# Substitutions in a nanobody against archaeal ribosomal protein uS8

The target is the archaeal small ribosomal subunit protein uS8: MQFDPLSDAFVRIFNAEQAGHYEVTVSPASKLLGNMLSIMQVSGYVGEYQQVEDGRGGSFRVELIGAINRCGVIKPRHSVRRTDFDKWESRYLPAQDFGLLILTTNQGIMNHHDAKKERVGGRLLAYIF

The starting nanobody, numbered sequentially like the target, is: QVQLQESGGGLVQPGGSLRLSCAASGRTSSTDIMSWFRQAPGKEREFVAVAGRRGGITFYADSVQGRFTVSRDDAKNTVYLQMNSLKPEDTAVYYCAISVPDDDGELKPYWGQGTQVTVSS

Modelled complex:
């Protein structure tokens, strides 16, 4: 059993989307996962999501809208310099301008388009397209 | 391992149409990413289109948006590229690709042999 909650959450999201389900519940409802879901929602990959109280840790109930071709975590969390995004895009995304890399930076969790604009690097967390 | 076979290329006049096909055989999955690339003489291989899996987002390069339509038939493991309103700058070898993520999510493409499309008077 893997003990990586973020990886488990992304696997559950992908499997549910692949199966054609309209929603999925992922846990625990960490701040990291919530920030990543917000990025995915704003970019049109998922619908509404709500934190569901379960007495401990919480869960996110995430609306699935059929927009995800694939998603997953990136291991290891590669360091990305602010000038090297094109290299990492080509490894994880099928085309320029299609899909997102999500990374942690010293300015917070953001997608790679925003990281380019802010001219910051960071560590890769996940891909979605 | 995956084997890809493109077909449907040829010579066509400007404004004409062609339909390319790419059949995949071997170990494939409906979640694999199937796409089209092209390479004009003296240029790097460039992206053309990616066929979204069931309901997933389909995406086109700006240069072909509105003129090309990609589709897939998962039952036949085949992806199609309908090319309309062809221009001389569309002249290239068109490659089908199937991209398979490894355990770390890095995409590993498998390429077909390519099919020549020539748009000329």
């Amino acid at each position: 059993m893997q003990f990586d909650p973020l990886s488990d959450a992304f696997v559950r999201i992908f499997n549910a989307e692949q199966a054609g389900h309209y929603e999925v519940t992922v846990s625990p409802a960490s701040k990291l996962l919530g920030n990543m879901l917000s990025i995915m929602q704003v970019s049109g990959y998922v619908g509404e999501y709500q934190q569901v109280e379960d007495g401990r840790g919480g869960s996110f109930r995430v609306e699935l809208i059929g927009a995800i071709n694939r998603c997953g975590v990136i291991k290891p969390r590669h360091s990305v310099r602010r000038t090297d995004f094109d290299k990492w895009e080509s490894r994880y995304l099928p085309a320029q301008d299609f899909g997102l890399l999500i990374l942690t930076t010293n300015q917070g969790i953001m997608n790679h388009h925003d990281a380019k604009k802010e001219r910051v690097g960071g560590r890769l967390l996940a891909y979605i397209f | 391992q995956v084997q890809l076979q493109e077909s449907g290329g040829g010579l066509v006049q400007p404004g004409g149409s062609l339909r390319l096909s790419c059949a995949a055989s071997g170990r494939t999955s409906s979640t694999d990413i199937m796409s089209w690339f092209r390479q004009a003489p003296g240029k790097e291989r460039e992206f053309v289109a990616v066929a979204g899996r069931r309901g997933g987002i389909t995406f086109y390069a700006d240069s072909v948006q509105g003129r090309f339509t990609v589709s897939r038939d998962d039952a036949k493991n085949t992806v199609y590229l309908q090319m309309n309103s062809l221009k001389p700058e569309d002249t290239a070898v068109y490659y089908c690709a199937i991209s398979v993520p490894d355990d770390d999510g890095e995409l590993k493409p498998y390429w077909g042999q390519g099919t020549q499309v020539t748009v000329s008077s």

All structures and binding effects here are computed predictions rather than experimental measurements.

## F59I

Phe59, in the binder's CDR2, rests against target Asp97 and Phe98. What happens when isoleucine replaces it?

The substitution is predicted to be deleterious, and the starting sequence remains the working design. No reliable binding arrangement emerges, so contacts cannot explain the result.

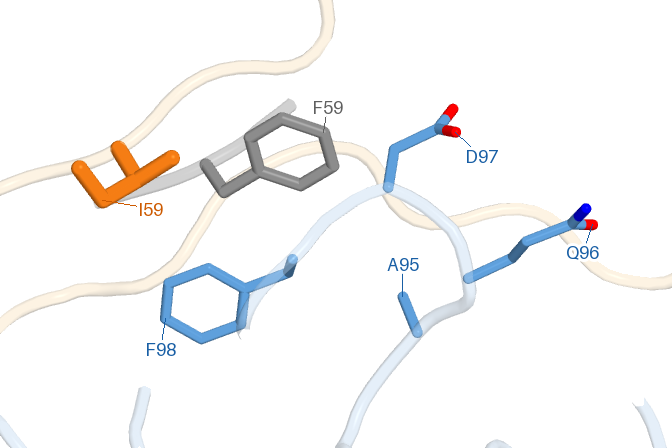
F59I beside target Ala95, Gln96, Asp97 and Phe98, with the old side chain gray, the new one orange and target residues blue. Throughout, dashed lines are the polar contacts of just the one model drawn; the text counts only contacts that most of the models share.

## D104A

Asp104 in CDR3 only grazes target Val73, Lys75 and Tyr92. What does trimming it to alanine do?

The change is predicted to be neutral and is not kept. Ala104 brushes Tyr92, while binder Arg53 loses packing and a hydrogen bond with target Asn69. The carboxylate probably contributes little.

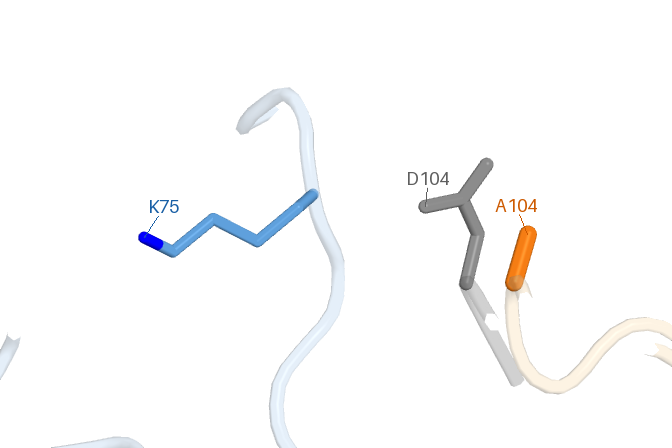
D104A near target Lys75.

## F59S

How does small, polar serine compare with binder Phe59 against target Asp97 and Phe98?

Expected affinity is about the same, and Phe59 stays. Serine keeps the Phe98 contact, while binder Arg53 trades a hydrogen bond to target Asn69 for one to Gln18. The ring seems dispensable, so isoleucine's problem may be its branched shape.

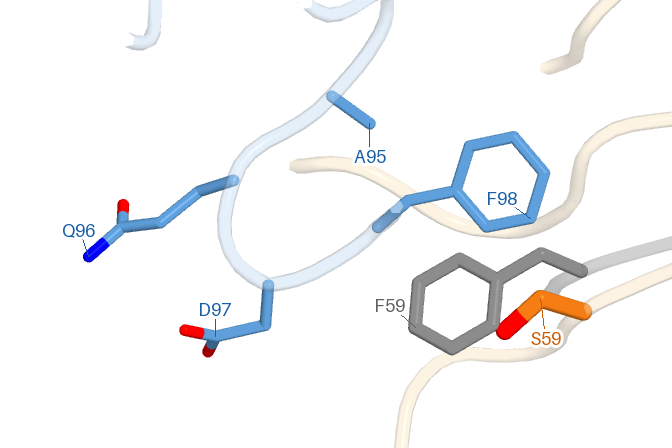
F59S beside target Ala95, Gln96, Asp97 and Phe98.

## R53S/G105L/E106T

Arg53 in CDR2 hydrogen-bonds to the backbone of target Ile68 and Asn69. In CDR3, Gly105 skims target Arg91, Tyr92 and Tyr127, and Glu106 lies against Arg91 and Tyr92. What follows from serine, leucine and threonine, respectively?

The modelled interface deteriorates sharply, leaving no dependable pose. Serine is probably too short for arginine's hydrogen bonds, but any of the three could be responsible.

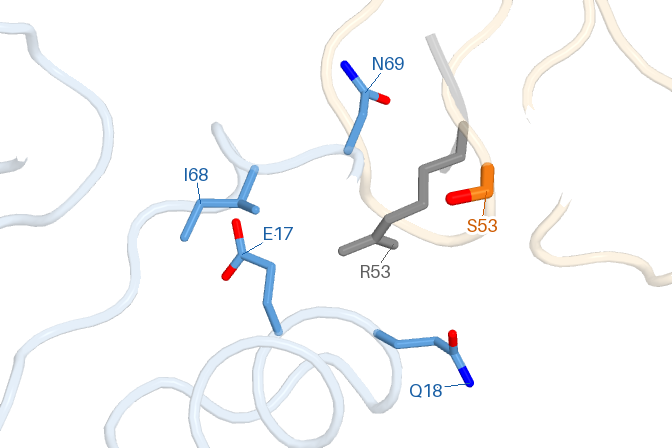
R53S near target Glu17, Gln18, Ile68 and Asn69.

## R53Y/E106T/L107M

Leu107 in CDR3 nestles among target Tyr92, Leu93, Pro94 and Phe129, its backbone hydrogen-bonded to that of Arg91. What if it becomes methionine, while tyrosine replaces binder Arg53 beside target Asn69 and threonine replaces binder Glu106 beside target Tyr92?

This variant is predicted to destabilize the complex greatly. It cannot be placed reliably, perhaps because several contact points change together.

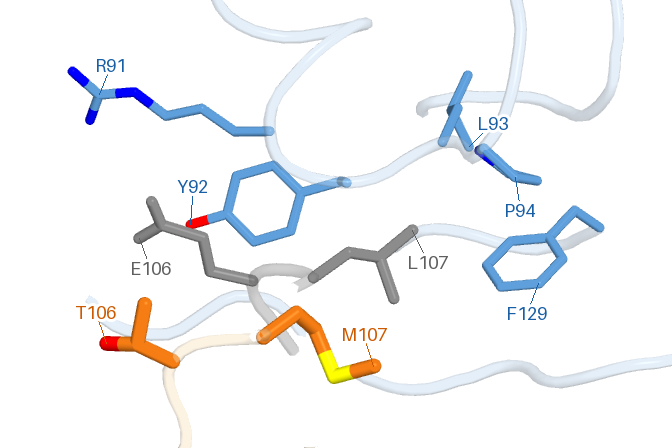
L107M and E106T laid onto the earlier design's pose, with target Arg91, Tyr92, Leu93, Pro94 and Phe129.

## G55Y/G105I/L107D

Gly55 in CDR2 lightly touches target Gly66 and Ala67, binder Gly105 skims target Tyr92, and binder Leu107 meets the Pro94 and Phe129 patch. How do tyrosine, isoleucine and aspartate fare in their places?

They are expected to reduce affinity severely, and no clear pose forms. Burying a charge among nonpolar groups is plausibly costly, although the glycine substitutions could also matter.

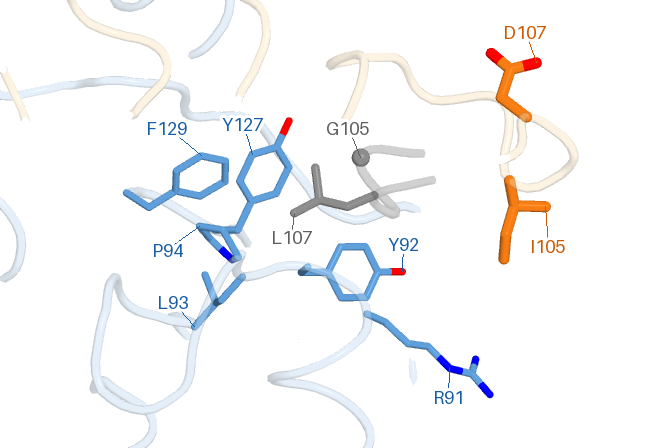
L107D and G105I laid onto the earlier design's pose, with target Arg91, Tyr92, Leu93, Pro94, Tyr127 and Phe129.

## L107F

What if binder Leu107 alone changes, presenting phenylalanine to target Tyr92, Leu93, Pro94 and Phe129?

The modelled interface deteriorates, and the binder's placement becomes uncertain. Both residues are hydrophobic, which suggests that this site also selects for shape.

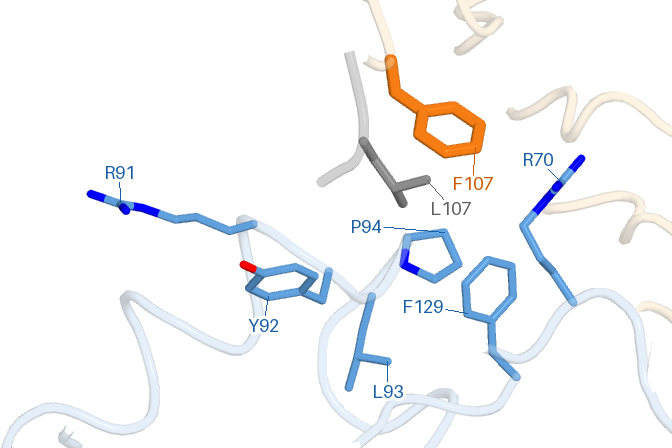
L107F laid onto the earlier design's pose, with target Arg70, Arg91, Tyr92, Leu93, Pro94 and Phe129.

## G56A/E106I

Gly56 in CDR2 shares a backbone hydrogen bond with target Gly66, and binder Glu106 leans on target Arg91 and Tyr92. What do alanine and isoleucine bring?

The pair is predicted to be beneficial and enters the working design. Ala56 keeps the bond and adds contact with target Asn69, while Ile106 keeps glutamate's partners. Isoleucine may better suit the tyrosine ring and arginine's aliphatic stem, but neither substitution is isolated.

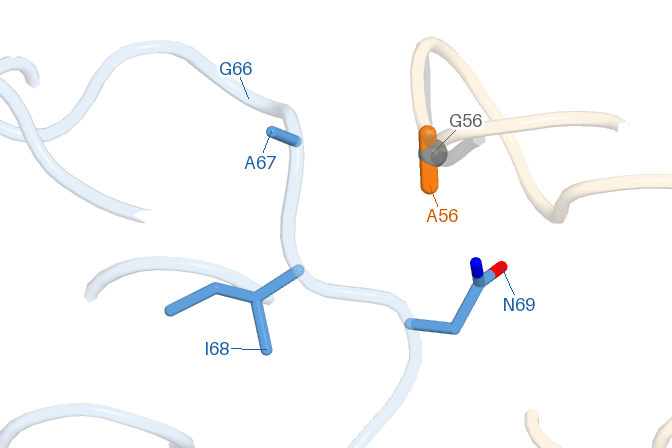
G56A beside target Gly66, Ala67, Ile68 and Asn69.

## I57W

Ile57 in CDR2 contacts target Tyr45, Ala67 and Phe98, and its backbone hydrogen-bonds to Asn69. How does tryptophan compare?

It is expected to reduce affinity. Trp57 meets target Asn69, Phe98 and Phe129 instead. Binder Arg53 loses its bond to Ile68, and binder Ala56 loses its Gly66 bond and Asn69 contact, suggesting that the bulky ring displaces the loop.

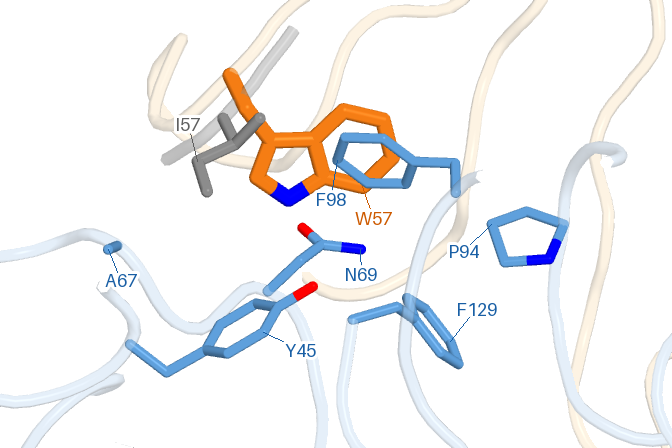
I57W among target Tyr45, Ala67, Asn69, Pro94, Phe98 and Phe129.

## G105V/I106E

Binder Gly105 grazes target Arg91, Tyr92 and Tyr127, while Ile106 presses against the first two. What results from valine at 105 and glutamate restored at 106?

The combination is predicted to be strongly deleterious, with no trustworthy pose. Since the starting design accommodates glutamate, valine is the likelier cause, perhaps by restricting the loop's backbone.

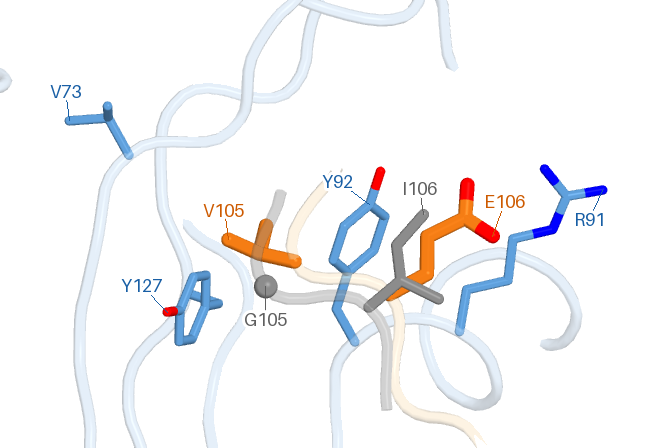
G105V and I106E near target Val73, Arg91, Tyr92 and Tyr127.

## G55A/I106F

Binder Gly55 just reaches target Gly66, and binder Ile106 sits against target Arg91 and Tyr92. What if they grow to alanine and phenylalanine?

The modelled interface deteriorates greatly. Without a settled pose, lost glycine flexibility cannot be distinguished from crowding by the ring.

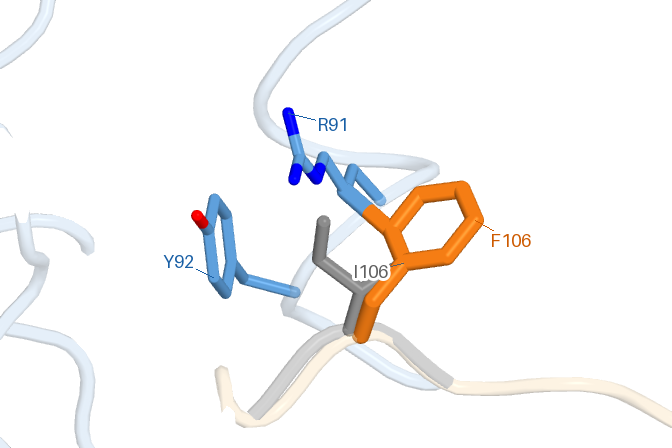
I106F beside target Arg91 and Tyr92.

## I33Q

Ile33 in CDR1 lies against target Pro94 and Phe129. What is the effect of glutamine here?

This single substitution is predicted to destabilize the complex severely. No convincing pose remains, probably because a polar amide suits these nonpolar rings poorly.

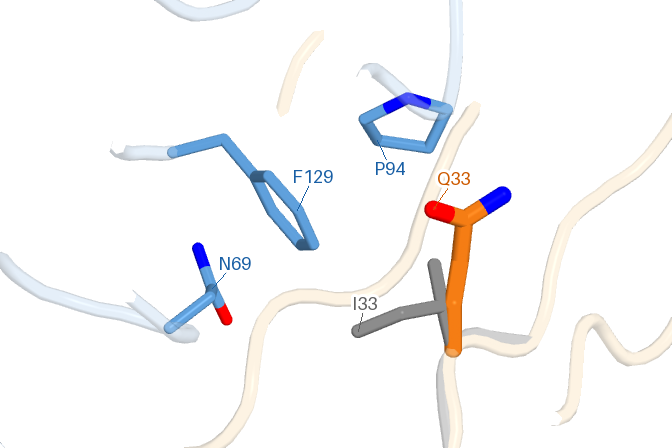
I33Q laid onto the earlier design's pose, with target Asn69, Pro94 and Phe129.

## G55Y

Binder Gly55 has only faint contact with target Gly66. What does tyrosine do on its own?

It is predicted to be deleterious. Tyr55 makes fuller contact with Gly66, but binder Arg53 loses its hydrogen bond to target Ile68. Glycine may permit a loop shape worth more than the added packing.

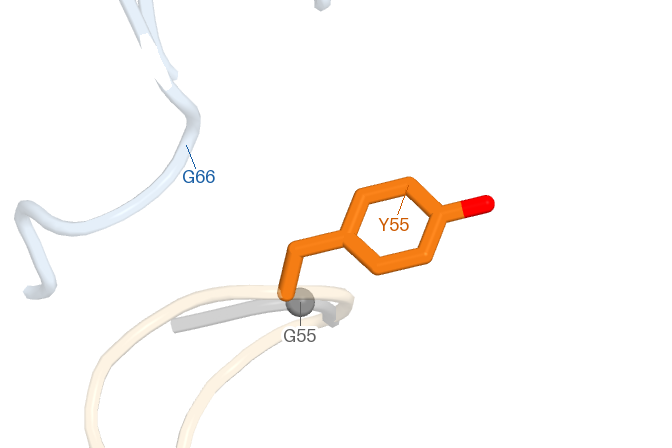
G55Y beside target Gly66.

## I33V/V50P/S99D

Binder Ile33 touches target Pro94 and Phe129, Val50 in CDR2 touches target Phe98, and Ser99 in CDR3 has no lasting target contact. How do valine, proline and aspartate perform there?

Together they are expected to reduce affinity greatly. The pose is too uncertain for contacts to reveal why.

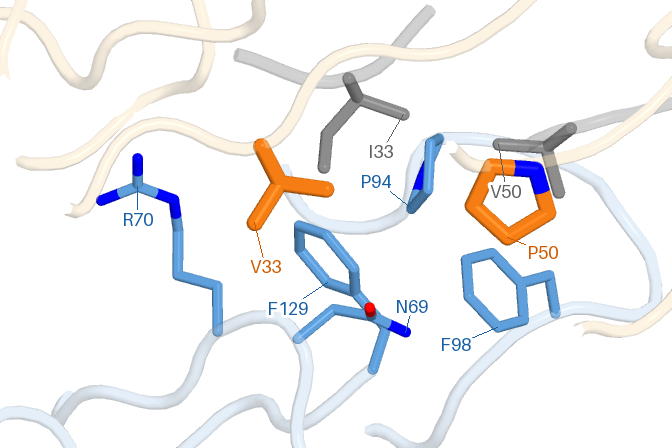
I33V and V50P near target Asn69, Arg70, Pro94, Phe98 and Phe129.

## T31D/I33V/P109K

In CDR1, Thr31 meets target Gln18 and Ile33 meets target Pro94 and Phe129, while Pro109 in CDR3 has no steady partner. What comes of aspartate, valine and lysine, respectively?

The modelled interface improves, and all three join the working design. Asp31 hydrogen-bonds to Gln18, Val33 adds target Asn69 to its contacts, and Lys109 hydrogen-bonds to Pro94's backbone. Collectively, these gains may outweigh binder Ala56 losing its Gly66 bond and Asn69 contact, and binder Ile57 losing target Tyr45.

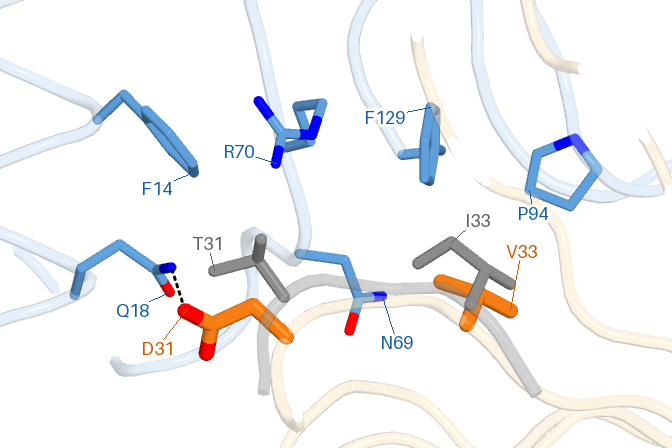
I33V and T31D with target Phe14, Gln18, Asn69, Arg70, Pro94 and Phe129.

## V50P

Binder Val50 rests against target Phe98. What happens when proline is the only substitution?

It is predicted to stabilize the complex and is kept. Pro50 still touches Phe98, as framework Phe47 now does too. Binder Ala56 regains its Gly66 bond, and Ile57 its Tyr45 contact. Proline may hold CDR2 in a favorable shape. The I33V/V50P/S99D result thus plausibly reflects Asp99 or the different sequence background.

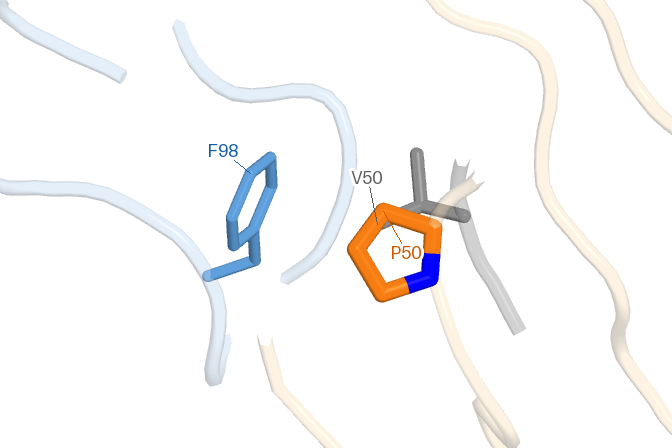
V50P beside target Phe98.

## T31D/I33V/V50P/G56A/E106I/P109K

The best design carries these six substitutions, together expected to enhance affinity greatly over the start, with a confidently modelled interface: QVQLQESGGGLVQPGGSLRLSCAASGRTSSDDVMSWFRQAPGKEREFVAPAGRRGAITFYADSVQGRFTVSRDDAKNTVYLQMNSLKPEDTAVYYCAISVPDDDGILKKYWGQGTQVTVSS

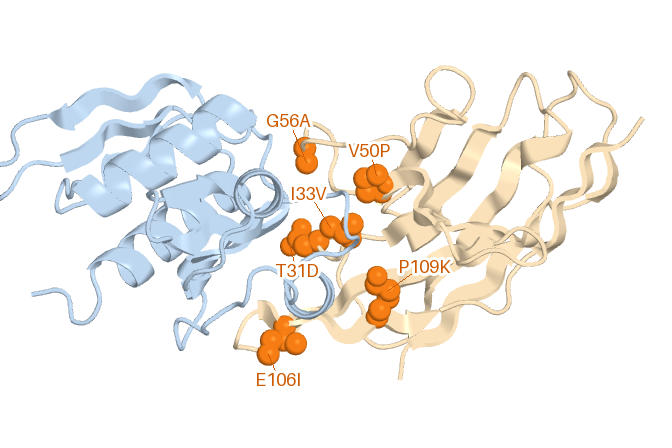
The final complex, with the target pale blue, the binder pale orange and side chains that differ from the start as orange spheres.

The predictions favor moderately sized nonpolar side chains against the target's rings: binder Val33 and Leu107 on target Pro94 and Phe129, binder Pro50 and Ile57 on target Phe98, and binder Ile106 on target Tyr92. Around these, they favor hydrogen bonds from binder Asp31, Arg53 and Lys109 to target Gln18, Ile68 and Pro94, respectively, and backbone pairing between CDR2 and target Gly66 and Ala67.

On the binder, they disfavor glutamine at 33, large aromatics at 57 or 107, and isoleucine at 59, although serine is tolerated there. Glycine appears safest at 55 and 105, though the evidence for 105 comes only from combined substitutions.